# Reading the interface of a minibinder against an Alistipes cupin

The starting design is a 70-residue minibinder, modelled with its third strand paired against a target strand and its two helices resting on the surrounding surface. The target is a cupin type-2 domain-containing protein from Alistipes sp., or possibly one domain of it.

Target: MERTKAYKYLALASGFRNAKAEPFEVTVEPNDQPIHLNTHPDQEFNLVLVGSLQLQIAGNDIILNEGDSIYFDASKPHGMKALNNKNVKFLAIII

Starting design: MKEYVIEVPVDENKKKYVYVVEEEDGIGLAISLDPEKAKELAQIPPGIDKELALEIAKFAIDVYKKYKEN

Structure prediction before any mutation:
Amino acid sequence: MERTKAYKYLALASGFRNAKAEPFEVTVEPNDQPIHLNTHPDQEFNLVLVGSLQLQIAGNDIILNEGDSIYFDASKPHGMKALNNKNVKFLAIII
Amino acid sequence: MKEYVIEVPVDENKKKYVYVVEEEDGIGLAISLDPEKAKELAQIPPGIDKELALEIAKFAIDVYKKYKEN
């Protein structure tokens, strides 16, 4: 399975100061389930590339359209959902 | 407590607005095609050090530009 795209491979860790920052392209498929909240011991920067994404984070409910970004503490409860019944793609940088 | 905005062309008709808010305990960073939304999104903590925030912004804009070219 080839999970790496050209953007991920080159831009990934070699350019970041901490070497811990890992960029990913993430796809979220629409579904009818309620948003499931998770926590992780890291921080996350998201930039929506295609579609619209609903993000719930630390009690906030945020709508990110194509071209919008957010930086948040992933150790707080957070979850995402694709809006408008369409796949969403976003750049995620995990720190 | 300083804030500033940078306009970055994405293509002939679109610009991204990079909003940066410097506070005593960190830095807020947001990027959006809508300047008011960029300002709002930048108000959500947490902060990271300034140099890493700028590296992230540059990388993200480059990825977005390449994505819109395809």

Every structure and outcome here is a model's prediction, plausible but untested by experiment. Each variant is made from the best design so far, called the reference, and compared with it. Residues belong to the binder unless marked as the target's.

## 1. E55Q + A60Y

In the second helix, Glu55 touches target Phe16 and hydrogen-bonds to the backbone of target Arg17, while Ala60 rests on target Phe45. What is your call: keep, cut, or indifferent?

Cut; predicted binding worsens. The model cannot place this variant reliably. Tyrosine may be too bulky for alanine's place, but the lost charge at 55 could also matter.

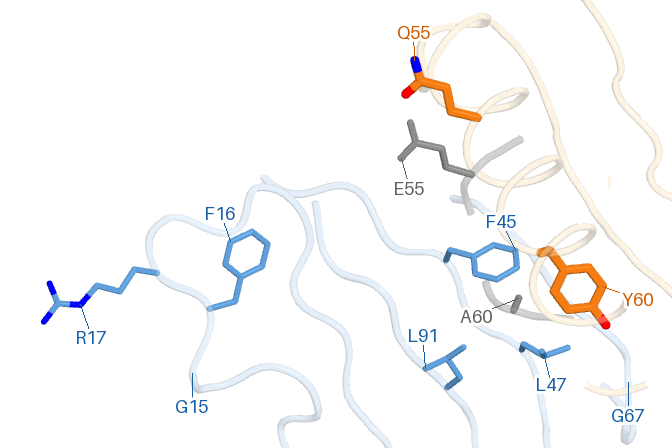
A60Y and E55Q near target Phe16, Arg17 and Phe45, with old side chains gray, new ones orange and target residues blue. In every panel, a dashed line is a polar contact in that particular model; the discussion ignores those that don't recur across predictions.

## 2. P46E

Pro46, in the loop between the helices, lies against target Tyr71. How does glutamate here change binding?

It leaves predicted binding about as is, so the reference stays. Glu46 only grazes target Tyr71 and Asp73, suggesting that the proline's contact contributes little.

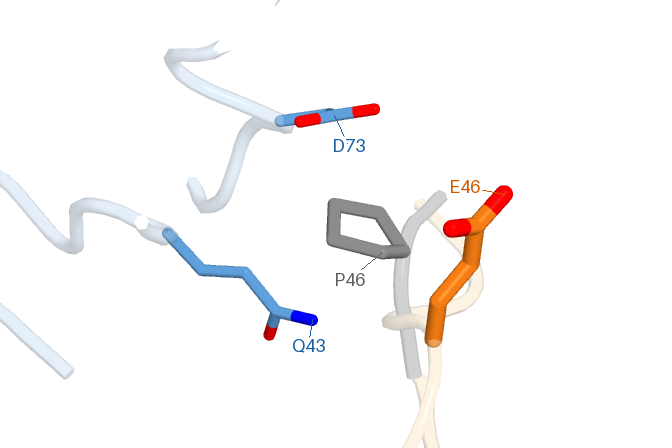
P46E near target Gln43 and Asp73, with the old binder overlaid on the new pose.

## 3. A30Q + Y67M

Ala30, in the third strand, just brushes target Ser69. Tyr67, in the second helix, hydrogen-bonds to target Glu25 and leans on target Leu49 and Val50. Does this variant bind less or more avidly than the reference?

Less avidly, the model predicts, and no dependable pose emerges. Methionine lacks tyrosine's ring and hydroxyl, a plausible cost, though the larger glutamine could share the blame.

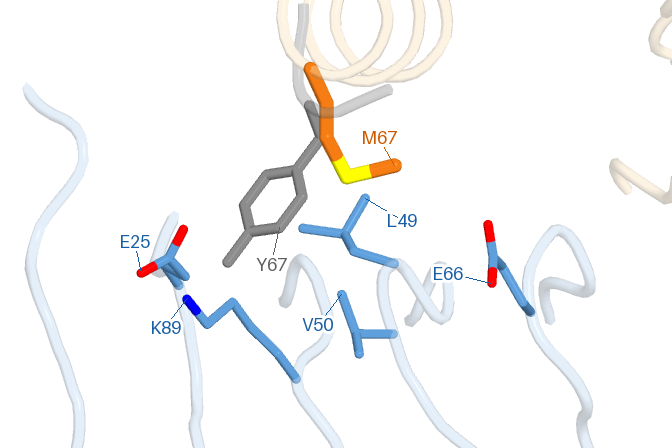
Y67M beside target Glu25, Leu49 and Val50.

## 4. I31F

Ile31, in the third strand, touches target Phe45 and forms backbone hydrogen bonds with target Ser69. Is the variant better, worse, or the same for binding?

Better, by prediction, and it becomes the reference. Phe31 keeps those interactions and also presses against target Ser69, so the ring may fill the space more fully. Elsewhere, Leu29 gains side-chain contact with target Tyr71, while Ile48 trades its contact with that ring for a backbone hydrogen bond to target Gln43.

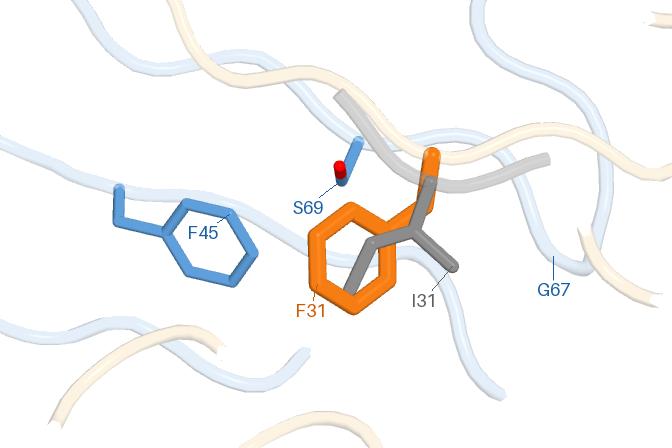
I31F beside target Phe45, Gly67 and Ser69.

## 5. P46A + A60L

Pro46 now only skims target Tyr71 and Asp73, and Ala60 sits against target Phe45. Would you keep this pair, cut it, or be indifferent?

Cut; predicted binding worsens sharply, with no trustworthy pose. Since position 46 tolerates glutamate, suspicion falls on the enlargement at 60, although this pair cannot settle it.

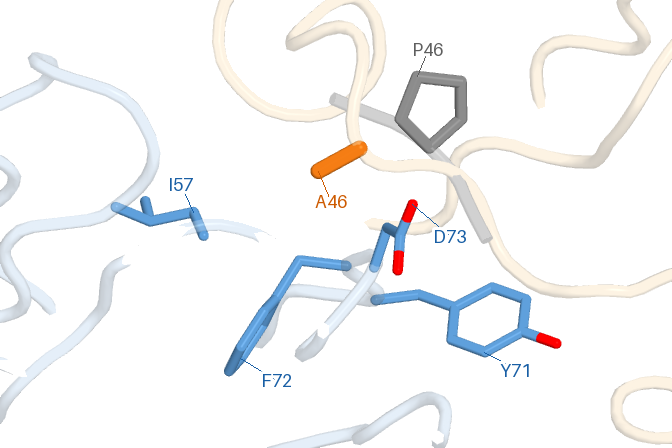
P46A near target Tyr71, Phe72 and Asp73, with the variant overlaid on the reference pose.

## 6. L29V + I56Y

Leu29, in the third strand, meets target Tyr71 through both side chain and backbone. Ile56, in the second helix, nestles among target Phe45, Tyr71, Ile93 and Ile95. What do these mutations do to binding?

They erode predicted binding severely, leaving the pose uncertain. Tyrosine may crowd the hydrophobic cluster, and valine may fall short of the target's ring. The two effects cannot be separated.

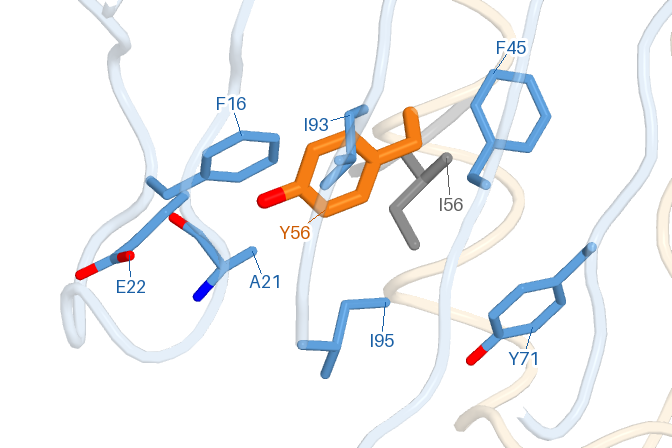
I56Y among target Phe45, Tyr71, Ile93 and Ile95, with the variant overlaid on the reference pose.

## 7. I56A

Here Ile56 changes alone, from the same seat among target Phe45, Tyr71, Ile93 and Ile95. Is binding less or more avid?

Less avid, according to the model. Ala56 touches target Phe16 and Ile93 but loses the other three partners. New contacts elsewhere, including Ala53 with target Tyr71, apparently cannot replace the hydrophobic bulk of isoleucine.

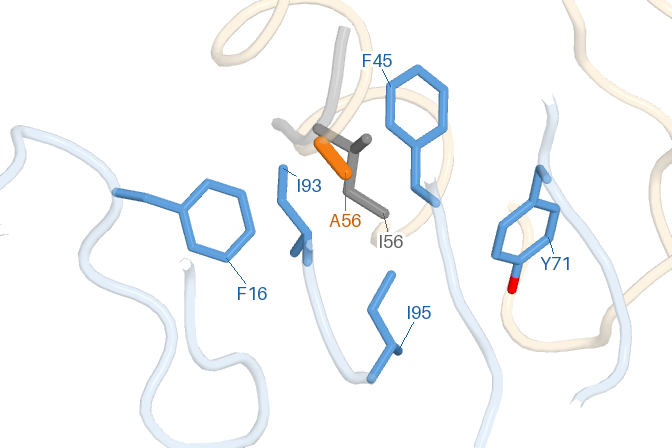
I56A among target Phe16, Phe45, Tyr71, Ile93 and Ile95.

## 8. P46A + I48K

Both positions lie in the loop between the helices. Pro46 grazes target Tyr71 and Asp73, and the backbone of Ile48 hydrogen-bonds to target Gln43. Is the variant better, worse, or the same?

About the same in predicted binding, so neither mutation is carried forward. Ala46 settles against target Tyr71 and Phe72, while Lys48 finds no lasting partner. Gains and losses elsewhere, around Leu41, Ile44 and Phe59, may roughly cancel.

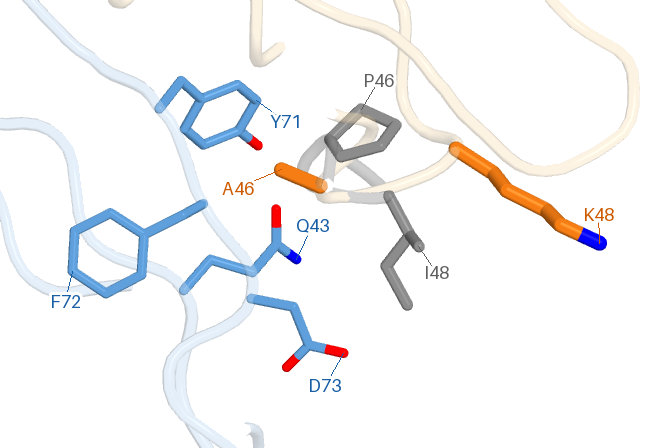
P46A and I48K near target Gln43, Tyr71, Phe72 and Asp73.

## 9. L33G + V63A

Leu33, in the loop after the third strand, lightly touches target Glu66 and Asp68. Val63, in the second helix, contacts target Leu49 and Leu91. Keep, cut, or indifferent?

Cut; computed binding worsens. Gly33 only brushes target Asp68, and Ala63 scarcely reaches target Leu91. Lost hydrophobic contact at 63 is a likely cost, but glycine could also loosen the loop.

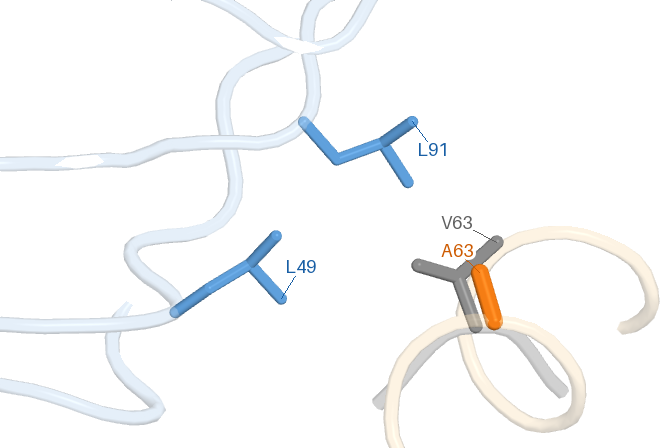
V63A beside target Leu49 and Leu91.

## 10. I27A + L29I

Ile27 and Leu29, in the third strand, both lie against target Tyr71, and Leu29 also pairs with its backbone. How does binding respond?

The pair erodes predicted binding. Ala27 has no stable target contact, and Ile29 only grazes the tyrosine, without the backbone bond. Ile48 picks up contact with the ring, but the strand's weaker hold probably outweighs that.

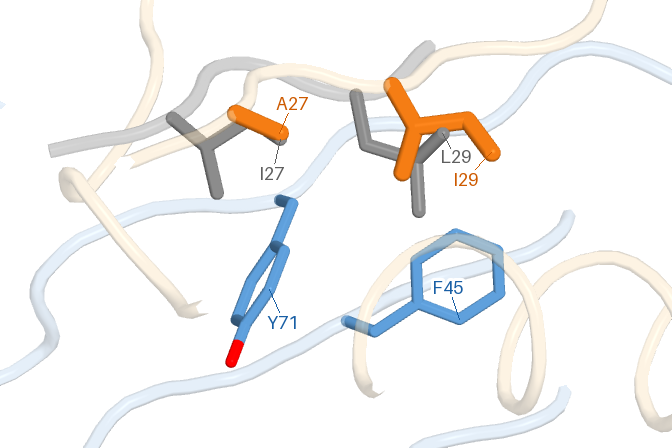
L29I and I27A near target Phe45 and Tyr71.

## 11. A60L

Ala60, which faces target Phe45 from the second helix, now changes alone. Does the variant bind less or more avidly?

Far less avidly, the model predicts, and it finds no convincing pose. This mutation is enough to account for the drop in variant 5. Together with the tyrosine in variant 1, it suggests that the helix lies too close to the target here for a large side chain.

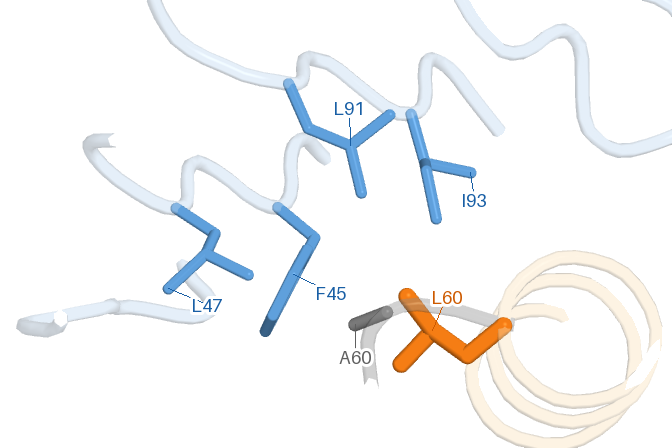
A60L near target Phe45, Leu47, Leu91 and Ile93, with the variant overlaid on the reference pose.

## 12. F31L + L41Y

Phe31 contacts target Phe45 and Ser69 and pairs with the serine's backbone. Leu41, in the first helix, touches target Leu64 and Asp68. Is this pair better, worse, or the same for binding?

Much worse, by prediction, with no reliable placement. Position 31 accepts both isoleucine and phenylalanine, which makes crowding by Tyr41 a reasonable guess, though leucine's different shape may contribute.

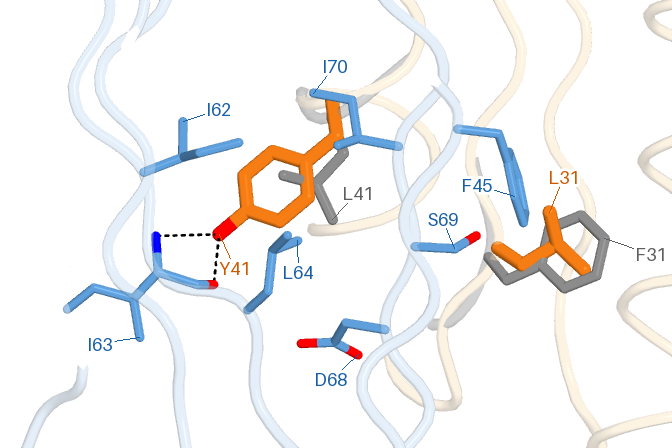
F31L and L41Y near target Phe45, Ile62, Leu64, Asp68 and Ser69.

## 13. K37E

Lys37, in the first helix, forms a salt bridge with target Asp68 and a hydrogen bond to the backbone of target Ile63. What is your call: keep, cut, or indifferent?

Cut; predicted binding worsens, and the pose becomes doubtful. Glutamate cannot donate that hydrogen bond, and its negative charge probably repels the aspartate that lysine attracts.

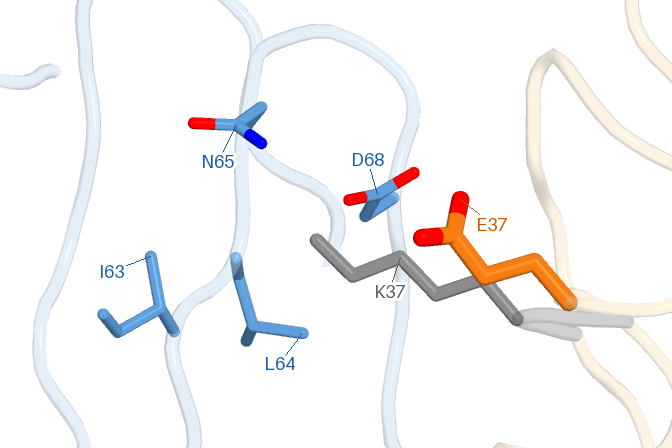
K37E beside target Ile63 and Asp68.

## 14. F31I + I48K

Phe31, against target Phe45 and Ser69, returns to its starting identity. Ile48, whose backbone bonds to target Gln43, becomes lysine. How does this change binding?

It boosts predicted binding, making this variant the reference. Ile31 stays paired with target Ser69. Lys48 lies along target Gln43 and makes backbone hydrogen bonds to both it and target Tyr71. Nearby, Leu41 gains target Ile62 and Ile70, and Pro45 reaches target Ala58.

This sequence differs from the start only by I48K, so the lysine appears useful, perhaps by reseating the loop. Its benefit seems to depend on context, since none shows alongside Phe31 and Ala46 in variant 8.

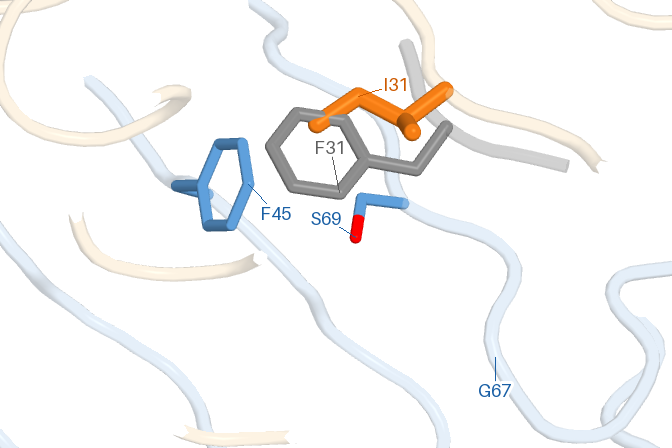
F31I beside target Phe45, Gly67 and Ser69.

## 15. L41V + A53S

Leu41 now contacts target Ile62, Leu64 and Ile70, while Ala53, in the second helix, touches target Tyr71. Is the variant a less or more avid binder?

Much less avid, in the model. Ser53 still meets the tyrosine, but Val41 holds no steady contact with the target. The shorter side chain probably fails to reach the hydrophobic patch, though a cost from serine cannot be excluded.

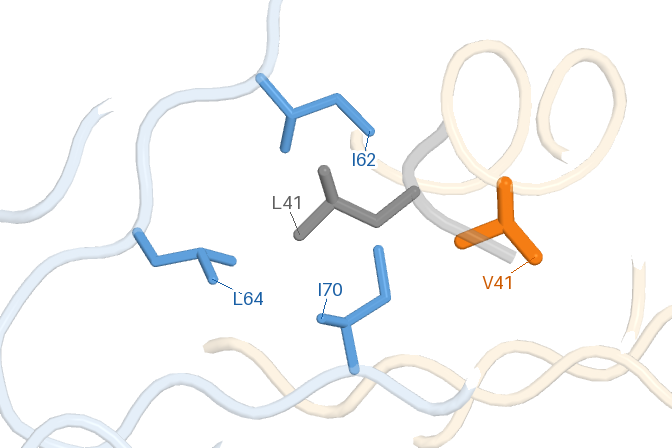
L41V beside target Ile62, Leu64 and Ile70.

## 16. L52T + Y64W

In the second helix, Leu52 touches target Phe16, Asn18 and Ile95, and Tyr64 lies on target Leu47 and Gly67. Is the variant better, worse, or the same?

Better in predicted binding, and both mutations are carried forward. Trp64 keeps the tyrosine's partners and adds target Leu49 and Glu66. Thr52 contacts target Lys20 and Ile95, and Glu55 gains a hydrogen bond to target Asn18. The broader ring may cover more surface, and threonine may suit the polar rim, but neither is tested alone.

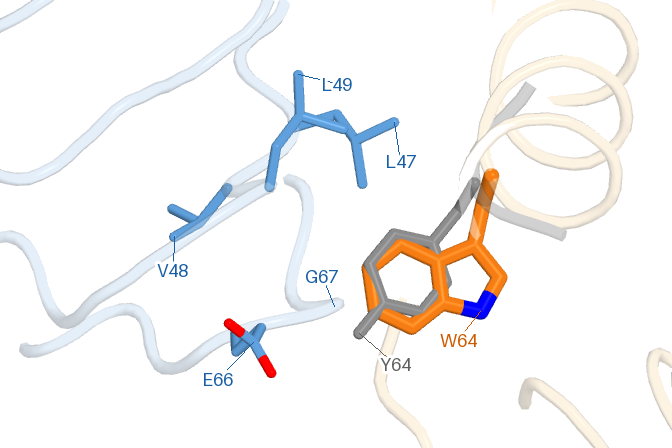
Y64W beside target Leu47, Leu49, Glu66 and Gly67.

## What this target wants from a binder

The best design overall is variant 16, which carries I48K + L52T + Y64W relative to the start. Its predicted binding is far better than the starting design's, and its interface is modelled with confidence.

Final design: MKEYVIEVPVDENKKKYVYVVEEEDGIGLAISLDPEKAKELAQIPPGKDKETALEIAKFAIDVWKKYKEN

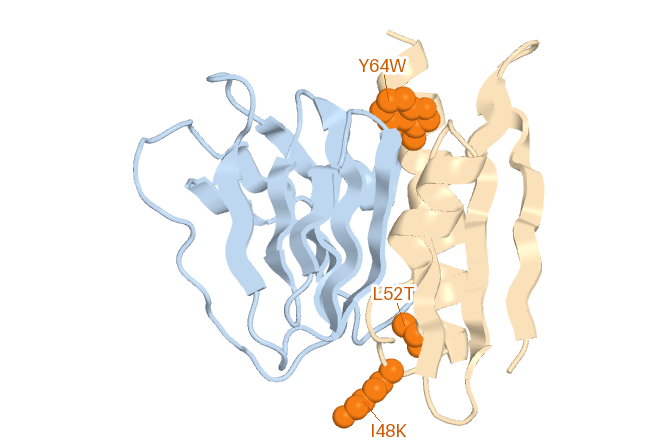
The final complex, with the target pale blue, the binder pale orange and side chains that differ from the start as orange spheres.

The predictions favor a strand that pairs with target Ser69 and Tyr71, with Ile27 and Leu29 covering the tyrosine ring and isoleucine or phenylalanine at 31. In the first helix, they favor a positive Lys37 opposite target Asp68 and a leucine at 41 that reaches target Ile62, Leu64 and Ile70. The following loop tolerates change at 46 and does best with Lys48 alongside Ile31.

Along the second helix, they favor hydrophobic side chains matched to the available room: isoleucine at 56 and a small alanine at 60 over target Phe45, valine at 63 against target Leu91, and aromatic rings at 64 and 67 beside target Leu49. Trp64 is supported only together with Thr52.

The clearest things to avoid, each computed to weaken binding on its own, are leucine's bulk at 60, trimming 56 to alanine and reversing the charge at 37. Paired mutations also caution, less directly, against tyrosine at 41 or 56, shorter side chains at 27, 41 or 63, and replacing Leu29 or Tyr67.